Design review: a minibinder for a TfoX N-terminal domain protein

The target was a TfoX N-terminal domain-containing protein from Catenulispora, possibly a single domain of the full protein. Its site combined a patch of strands with the neighbouring loops, and the binder was a helical miniprotein of 70 residues. All structures and outcomes here are computational predictions, and none has been tested by experiment.

Target sequence: MSATQERFAELVARYLGVEGVTCPGTEPGARGFGRGGLKVNGKLFAMVSQDRLVLKLPSERVDQLSADGAGDRFDPRKNGVEMREWLVVDPDSDVDWERLAEEARVFVGAGGK

Starting binder: GMSPIDKRIIELAREYLAENNKVSDEQAERVIARVLDRLKKFPEEDLKDEELLYFLVIAYVDEVLEEEQQ

In silico complex, binder last:
Amino acid sequence: MSATQERFAELVARYLGVEGVTCPGTEPGARGFGRGGLKVNGKLFAMVSQDRLVLKLPSERVDQLSADGAGDRFDPRKNGVEMREWLVVDPDSDVDWERLAEEARVFVGAGGK
Amino acid sequence: GMSPIDKRIIELAREYLAENNKVSDEQAERVIARVLDRLKKFPEEDLKDEELLYFLVIAYVDEVLEEEQQ
Repeated sequence: MSATQERFAELVARYLGVEGVTCPGTEPGARGFGRGGLKVNGKLFAMVSQDRLVLKLPSERVDQLSADGAGDRFDPRKNGVEMREWLVVDPDSDVDWERLAEEARVFVGAGGK
Repeated sequence: GMSPIDKRIIELAREYLAENNKVSDEQAERVIARVLDRLKKFPEEDLKDEELLYFLVIAYVDEVLEEEQQ
């Protein structure tokens, strides 16, 4: 298990028993990729993808965090138009995963934008 | 005629919808069709990356559901 996956597991442990939050279980299927994530009321707000934490946050917050060096907007087609509410956290940054994940939980739990 | 990638997208979307959302079978089929349509804009080689594909499918299912329920 990678350092990112170990740190994510620690983050998941902080949400055990939290109302409305579903924690990922081990799913059948291919091993070696970040299957499953943290969901609030059935909607994903945090997971590991390509060995990096991805978080659903308001677009303005994603832009701010990107400008601060915490990560990048998830923009796989490099067009700036879609997926504006997904931050890919830079694993070398010193950001507080617990704080950001809680911001994501609140955002998605409030109806997600 | 479905491609193997299309079949995989459908499998992932159906799994996510069944696990985490209360949708009718009819709504699920509409959501899946819209997710397939959105993912066709991606390079095929990106869709062969299972971790990326899984994330994209989940993210688009949630987006499409929000649009249909507003």

At the start, the binder's helix 4 lay across target residues Leu44, Met47, Val54, Phe74, Met83 and Trp86. Helix 1 met the target near Lys39, and a binder loop rested against target Pro76 and Arg77. Each round edited the baseline, meaning the best design so far, initially the starting binder.

1. E51G and Y54R changed helix 4, where Glu51 had hydrogen-bonded to the backbone of target Gln50 and Tyr54 had lain against target Arg35, Gly36 and Met47. After these edits, the binder was predicted to bind far more loosely, and the baseline stood. The complex could not be modelled with confidence. Glycine may have loosened the helix, and the new arginine may have been repelled by target Arg35.

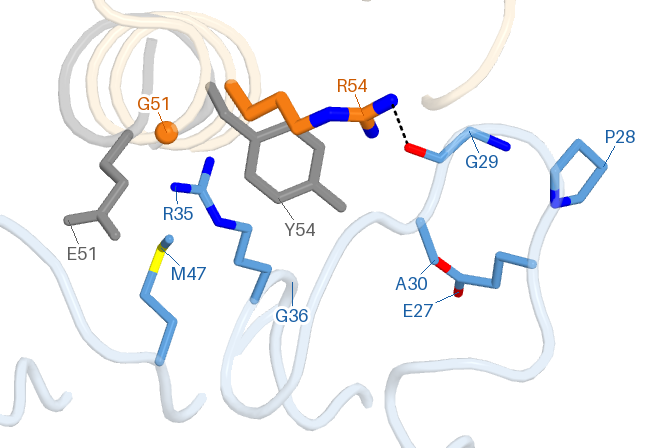
Y54R and E51G near target Arg35, Gly36 and Met47, with old side chains in gray, new ones in orange and target residues in blue. Each close-up shows one of several predicted models, with close polar atoms joined by dashes; the discussion ignores those that don't recur across predictions.

2. D46W and E50D replaced residues with no lasting target contact, while L56M replaced a helix 4 leucine seated against target Phe74 and Met83. This binder was computed to bind much more weakly than the baseline and was dropped. No reliable arrangement emerged. Flexible methionine may have filled the leucine's space poorly, though the bulky tryptophan could also have been responsible.

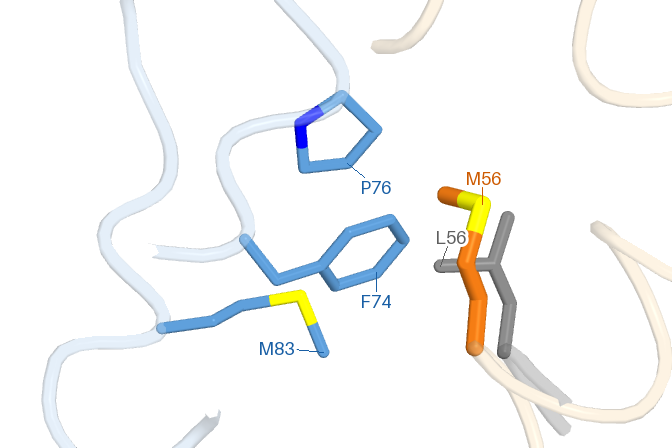
L56M beside target Phe74, Pro76 and Met83.

3. E51G was paired with L56S, removing the hydrogen bond to target Gln50 and the leucine next to target Phe74 and Met83. As a variant of the baseline, this was a far weaker predicted binder and was set aside. Its placement was uncertain. Small, polar serine would cover a hydrophobic patch poorly, and both new residues tend to destabilize helices.

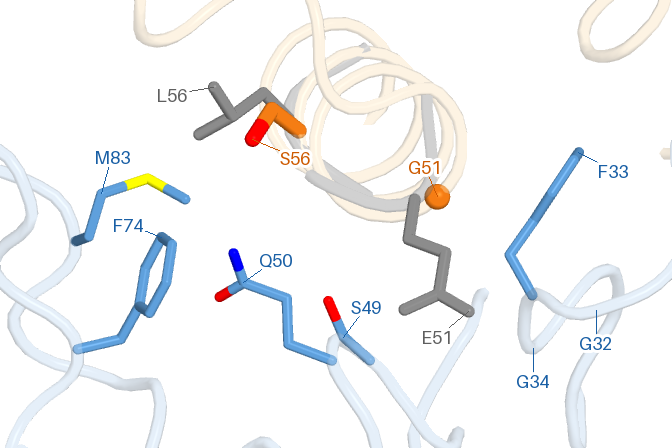
E51G and L56S, overlaid on the earlier design's pose, near target Ser49, Gln50, Phe74 and Met83.

4. E19Q, F42Y and Y54E came together. Binder Glu19 had sat near the like-charged target Glu27, Phe42 against target Pro76 and Arg77, and Tyr54 against target Arg35, Gly36 and Met47. All told, the variant was expected to bind about the same, so the baseline stayed. Gln19 hydrogen-bonded to target Arg35, Tyr42 kept the loop contacts and Glu54 met target Phe33. Target Met47 traded binder Phe55 for Ile58 as a partner, so gains and losses may have cancelled.

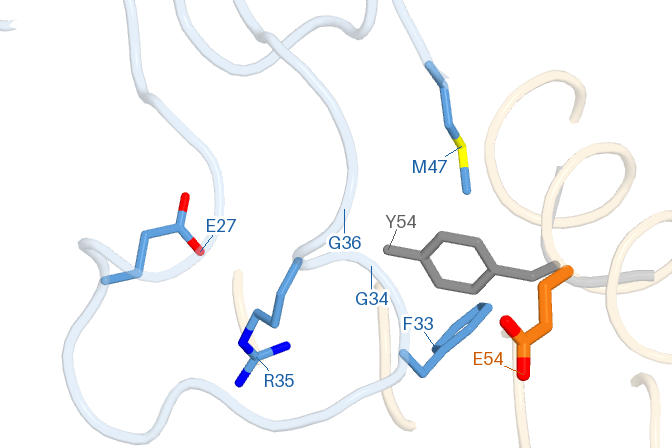
Y54E near target Phe33, Arg35, Gly36 and Met47.

5. E15I and E50I altered residues lacking a stable target contact, and E66D shortened a helix 4 acid that had formed salt bridges with target Lys43 and Lys56. With these edits, predicted affinity stayed about where it was, and none was kept. Asp66 paired with Lys43 alone, Ile15 reached target Phe33 and Ile50 stayed clear. Binder Asp62 gained contact with target Lys43, while Tyr54 lost target Gly36 and Met47. The shorter acid appeared adequate here.

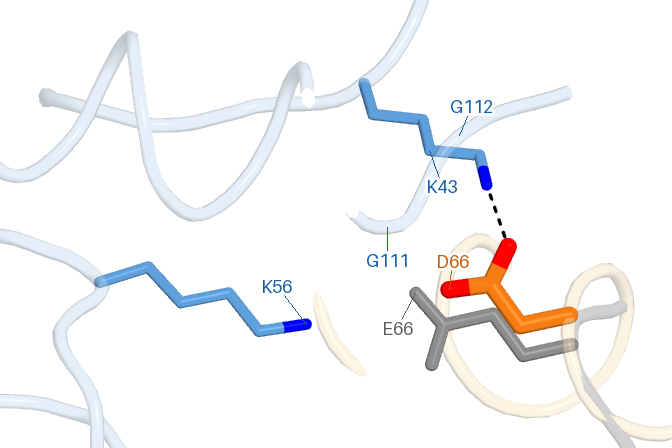
E66D with target Lys43 and Lys56.

6. L12A, L56A and A59L redistributed hydrophobic bulk. Binder Leu12 had grazed target Arg35, Leu56 had covered target Phe74 and Met83, and Ala59 had touched that same methionine. The computed outcome was strongly negative for binding, leaving the baseline in place. No trustworthy complex was obtained. The alanines may have left cavities, while leucine at 59 may have crowded a close approach.

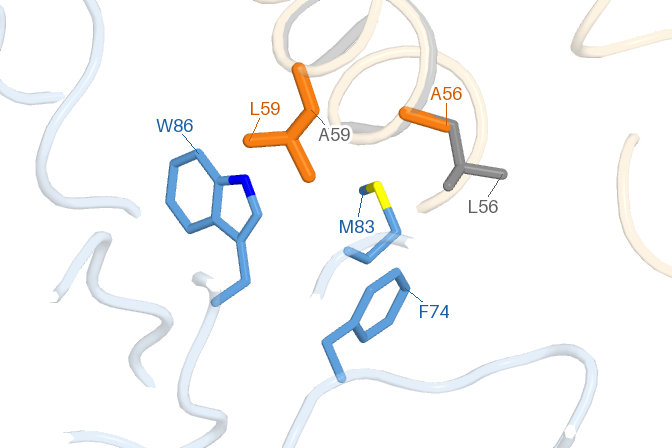
A59L and L56A, overlaid on the earlier design's pose, by target Phe74, Met83 and Trp86.

7. Y16I and N20R changed helix 1. Tyr16 had leaned on target Lys39 and hydrogen-bonded to the backbone of target Gly42 and Leu44, while Asn20 had touched Gly42. After the pair, the binder was predicted to bind more loosely, and neither edit was retained. Ile16 held no consistent contact, Arg20 only brushed Gly42, and binder Glu51 lost its bond to target Gln50. Isoleucine probably offered this polar edge nothing in exchange for the tyrosine's hydrogen bonds.

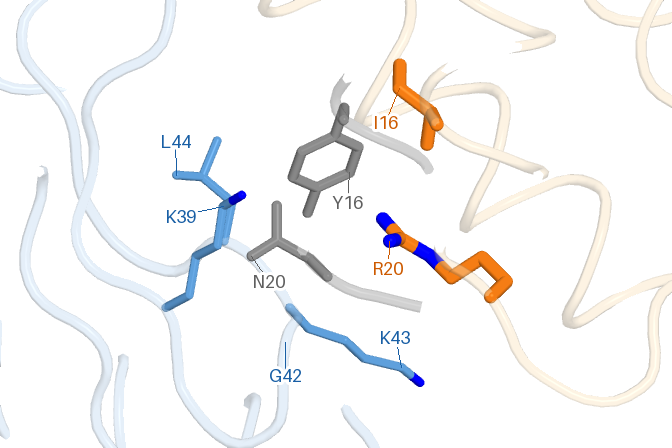
Y16I and N20R beside target Lys39, Gly42, Lys43 and Leu44.

8. L12Q, E19R and F42T replaced the leucine grazing target Arg35, the acid near target Glu27 and the ring against target Pro76 and Arg77. This binder was modelled as binding far more weakly than the baseline and was discarded. Its position could not be established. Threonine would supply less surface than a ring, and glutamine at 12 may have disturbed the binder's own packing.

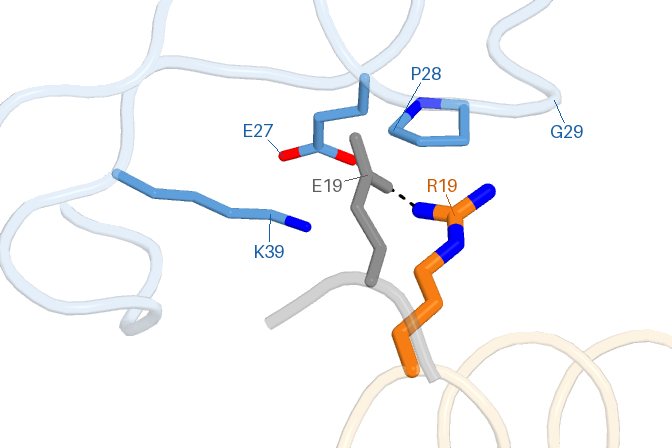
E19R near target Glu27, Pro28, Gly29 and Lys39.

9. E19R, again reversing the charge near target Glu27, was joined by D62I. Asp62 in helix 4 had hydrogen-bonded to the backbone of target Leu44. As a variant of the baseline, this was a weaker predicted binder and was not adopted. The modelled complex was again unreliable. An isoleucine side chain cannot make that bond, and Arg19 may have been unwelcome near target Lys39.

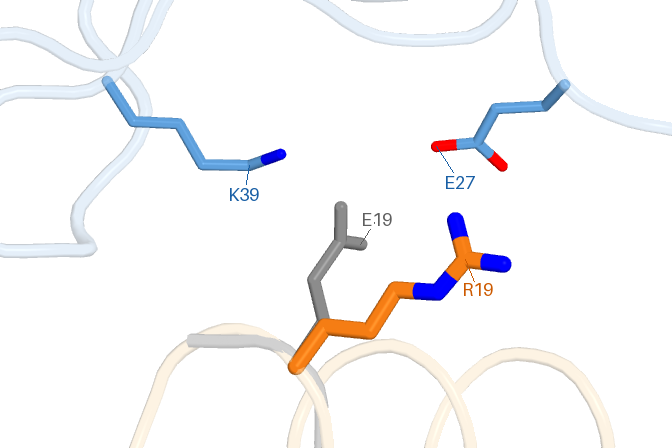
E19R, overlaid on the earlier design's pose, with target Glu27 and Lys39.

10. Y16D, E19Q and E66D replaced the tyrosine against target Lys39, Gly42 and Leu44, the acid near target Glu27, and the acid bridging target Lys43 and Lys56. All told, the variant was predicted to bind more strongly and became the baseline. Asp16 formed a salt bridge with Lys39, Gln19 lightly touched Lys39 and target Pro24, and Asp66 only skimmed Lys43. Binder Glu51 added a backbone hydrogen bond with target Ser49, and binder Asp62 met Lys43. The new charge pair was a plausible cause, since the other edits had appeared in neutral rounds, but Y16D was not tested alone.

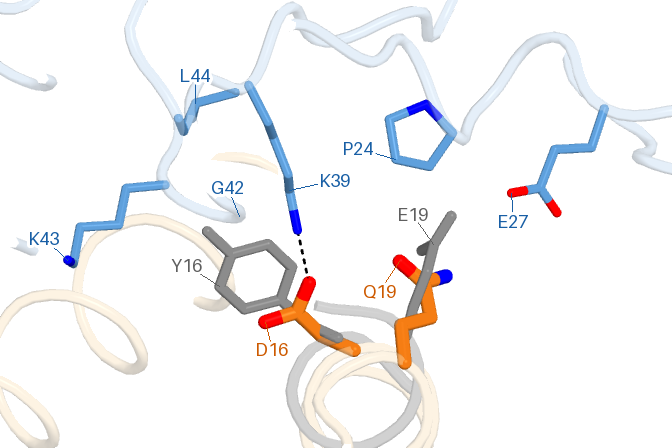
Y16D and E19Q near target Pro24, Glu27, Lys39 and Gly42.

11. L12Y replaced a leucine by then without regular target contact. F55R replaced the helix 4 ring nestled among target Leu44, Met47, Ser49, Val54, Phe74, Met83 and Trp86. With these edits, computed affinity fell sharply, and the baseline held. No dependable pose was found. Burying a charge in that largely hydrophobic pocket would likely be costly, although tyrosine at 12 may also have strained the binder's fold.

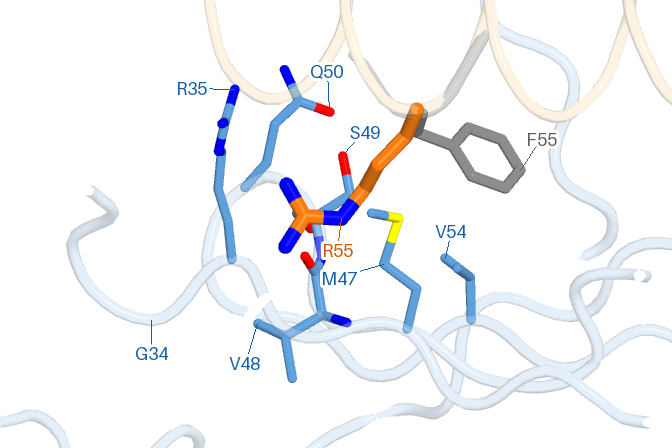
F55R, overlaid on the earlier design's pose, near target Met47, Ser49 and Val54.

12. F42Y and Y54E were tried on the updated baseline, where Phe42 lay against target Pro76 and Arg77, and Tyr54 against target Arg35 and Met47. The computed outcome was positive for binding, and both edits were carried forward. Tyr42 preserved the loop contacts and Glu54 touched Met47. Target Arg35 lost both a repulsive neighbour, binder Arg8, and a salt bridge to binder Glu50. These contacts did not clearly explain the gain. The same edits had been part of the neutral round 4, suggesting that their value depended on the rest of the binder.

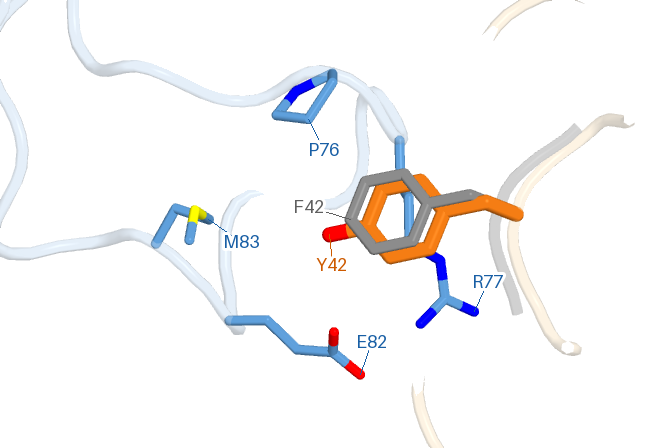
F42Y beside target Pro76, Arg77, Glu82 and Met83.

13. D16R and Q19N changed the helix 1 residues facing target Lys39. Asp16 had formed a salt bridge with it, while Gln19 had hydrogen-bonded to it and touched target Pro24. After these edits, the binder was expected to bind far more loosely, so the baseline remained. The binder could not be placed reliably. Arginine presumably turned attraction into repulsion, and asparagine may have been too short to reach.

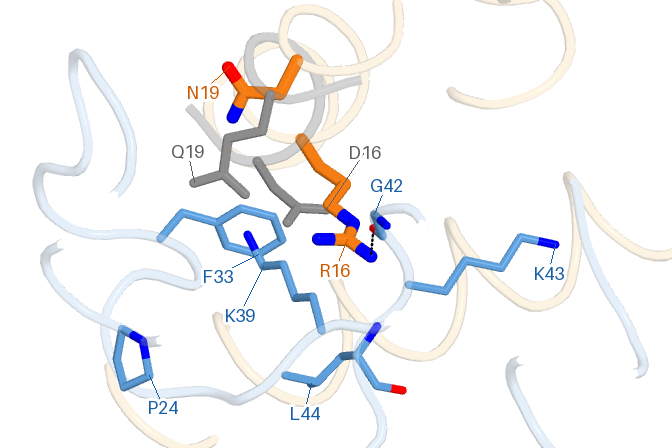
D16R and Q19N near target Pro24, Lys39 and Gly42.

14. D46E, D49E and Y60F were chemically conservative edits. Binder Asp46 had brushed target Pro76, Asp49 had hydrogen-bonded to target Gln50, and Tyr60 had bonded to target Glu82 while resting on target Met83. This binder was predicted to bind more weakly than the baseline and was passed over. It shifted on the target, leaving Glu46, Glu49 and Phe60 in only faint contact with Pro76, Gln50 and Met83, respectively. Binder Leu52 also left Gln50. Losing the hydrogen bonds that flanked the hydrophobic patch may have let it slip.

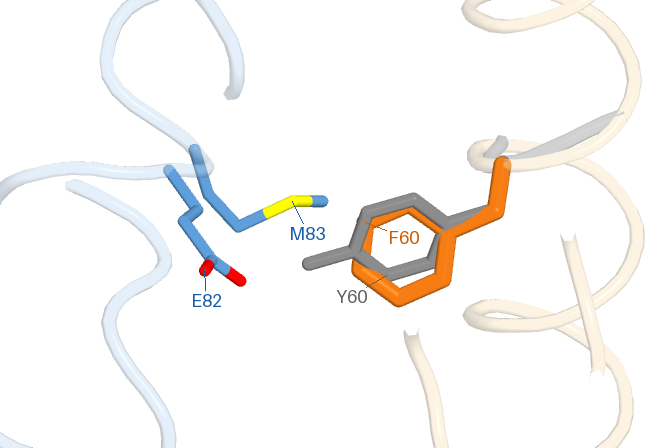
Y60F next to target Glu82 and Met83.

15. K41P and D49N altered loop residues, a lysine just touching target Arg77 and the aspartate bonded to target Gln50. L65V altered a helix 4 residue with no persistent target contact. As a variant of the baseline, this was a stronger predicted binder and took its place. Pro41 settled against Arg77, Asn49 kept the hydrogen bond, Val65 grazed target Lys43, and binder Asn20 regained target Gly42. Proline may have stiffened the loop while removing a positive charge beside Arg77, though its contribution was not isolated.

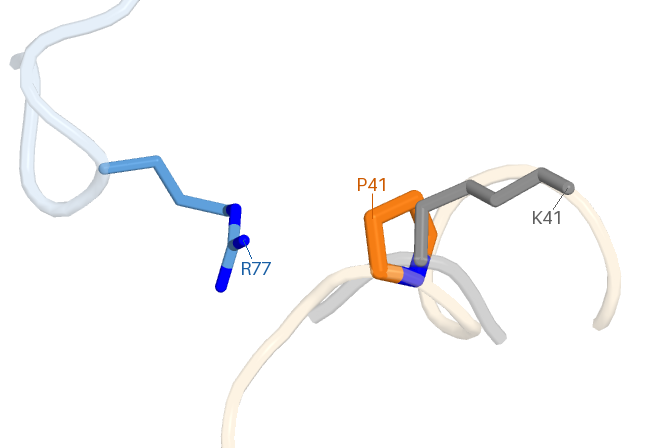
K41P beside target Arg77.

16. D6E and A33V changed residues without sustained target contact. E51D shortened the acid bonded through its own backbone to target Ser49 and also bonded to the backbone of target Gln50. All told, the variant was computed to bind about equally well, and the baseline was kept. Asp51 preserved both bonds and nestled against Ser49, while Glu6 and Val33 stayed clear. Either acid seemed to serve at 51.

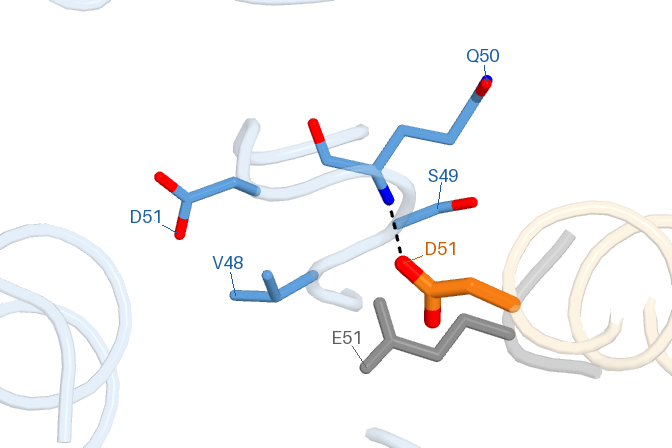
E51D with target Val48, Ser49, Gln50 and Asp51.

17. K48R, L52T and I58K came together. Binder Lys48 had no regular target partner, Leu52 had pressed against target Gln50 and Phe74, and Ile58 against target Leu44 and Met47. With these edits, predicted affinity dropped steeply, and they were abandoned. The binder moved, and its Asn49 lost the bond to Gln50. Arg48 stayed clear, Thr52 only skimmed target Ser49 and Gln50, and Lys58 sat near the like-charged target Lys39. Lost hydrophobic cover and added repulsion were both likely contributors.

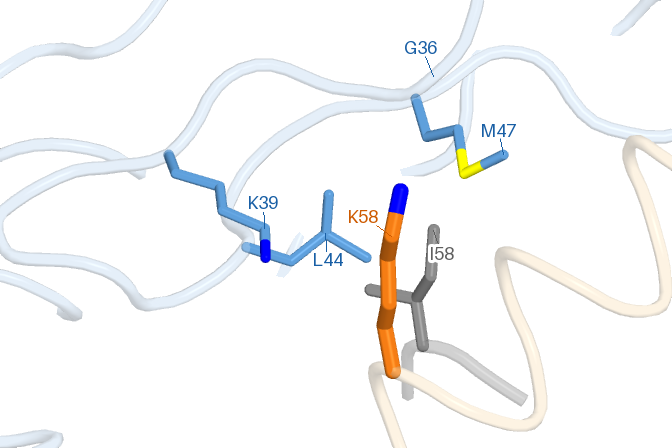
I58K near target Gly36, Lys39, Leu44 and Met47.

18. D16E, Y42F and N49F replaced the acid paired with target Lys39, the ring against target Pro76 and Arg77, and the asparagine bonded to target Gln50. The computed outcome was strongly negative for binding, and the baseline stood. Glu16 kept the salt bridge and Phe42 kept the packing, but Phe49 found no lasting partner. The lost hydrogen bond was the most visible suspect, although the contacts hardly explained so large a drop.

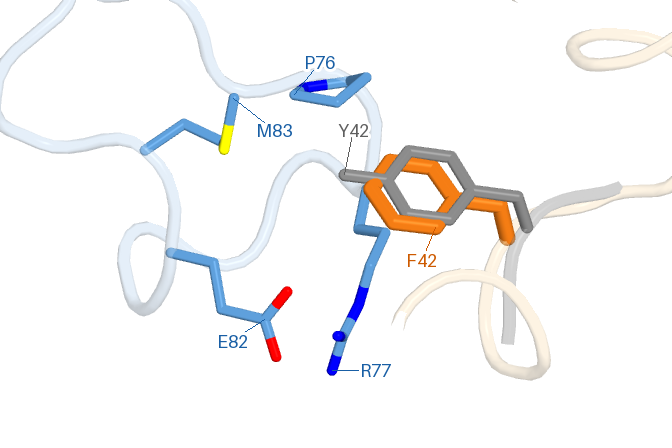
Y42F beside target Pro76, Arg77, Glu82 and Met83.

The best design came from round 15 and carried Y16D, E19Q, K41P, F42Y, D49N, Y54E, L65V and E66D. It was predicted to bind far better than the starting binder, with a confidently modelled interface.

Final binder: GMSPIDKRIIELAREDLAQNNKVSDEQAERVIARVLDRLKPYPEEDLKNEELLEFLVIAYVDEVVDEEQQ

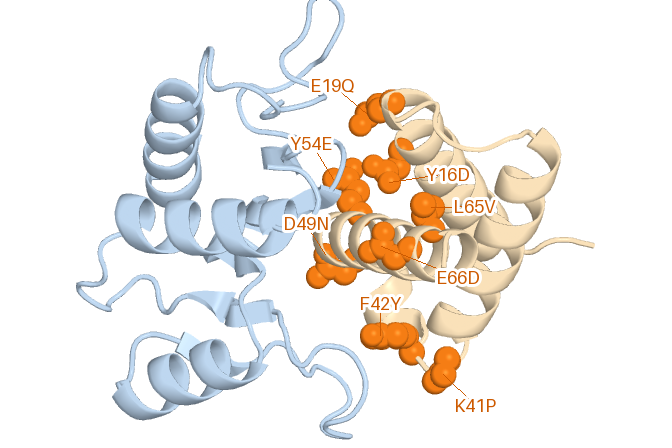
The final complex, with the target in pale blue, the binder in pale orange and side chains that differ from the start as orange spheres.

The predictions favored a hydrophobic face on the binder's helix 4, centred on Phe55 in the pocket lined by target Leu44, Met47, Val54, Phe74, Met83 and Trp86. Binder Leu52, Leu56, Ile58, a small Ala59 and Tyr60 completed that face. Around it, they favored aspartate at binder position 16 for target Lys39, Asp62 for the backbone of target Leu44, and an acid at 66 for target Lys43. Target Ser49 and Gln50 were best met by a short hydrogen-bonding side chain at 49 and either acid at 51, and the target's Pro76 and Arg77 loop by proline at 41 and an aromatic ring, preferably tyrosine, at 42.

The predictions argued against adding positive charge at binder positions 16, 19, 54, 55 or 58, making the hydrophobic face more polar, placing glycine at 51, or replacing Leu12 or Leu56. Every round combined edits, so these preferences remain inferences about individual positions.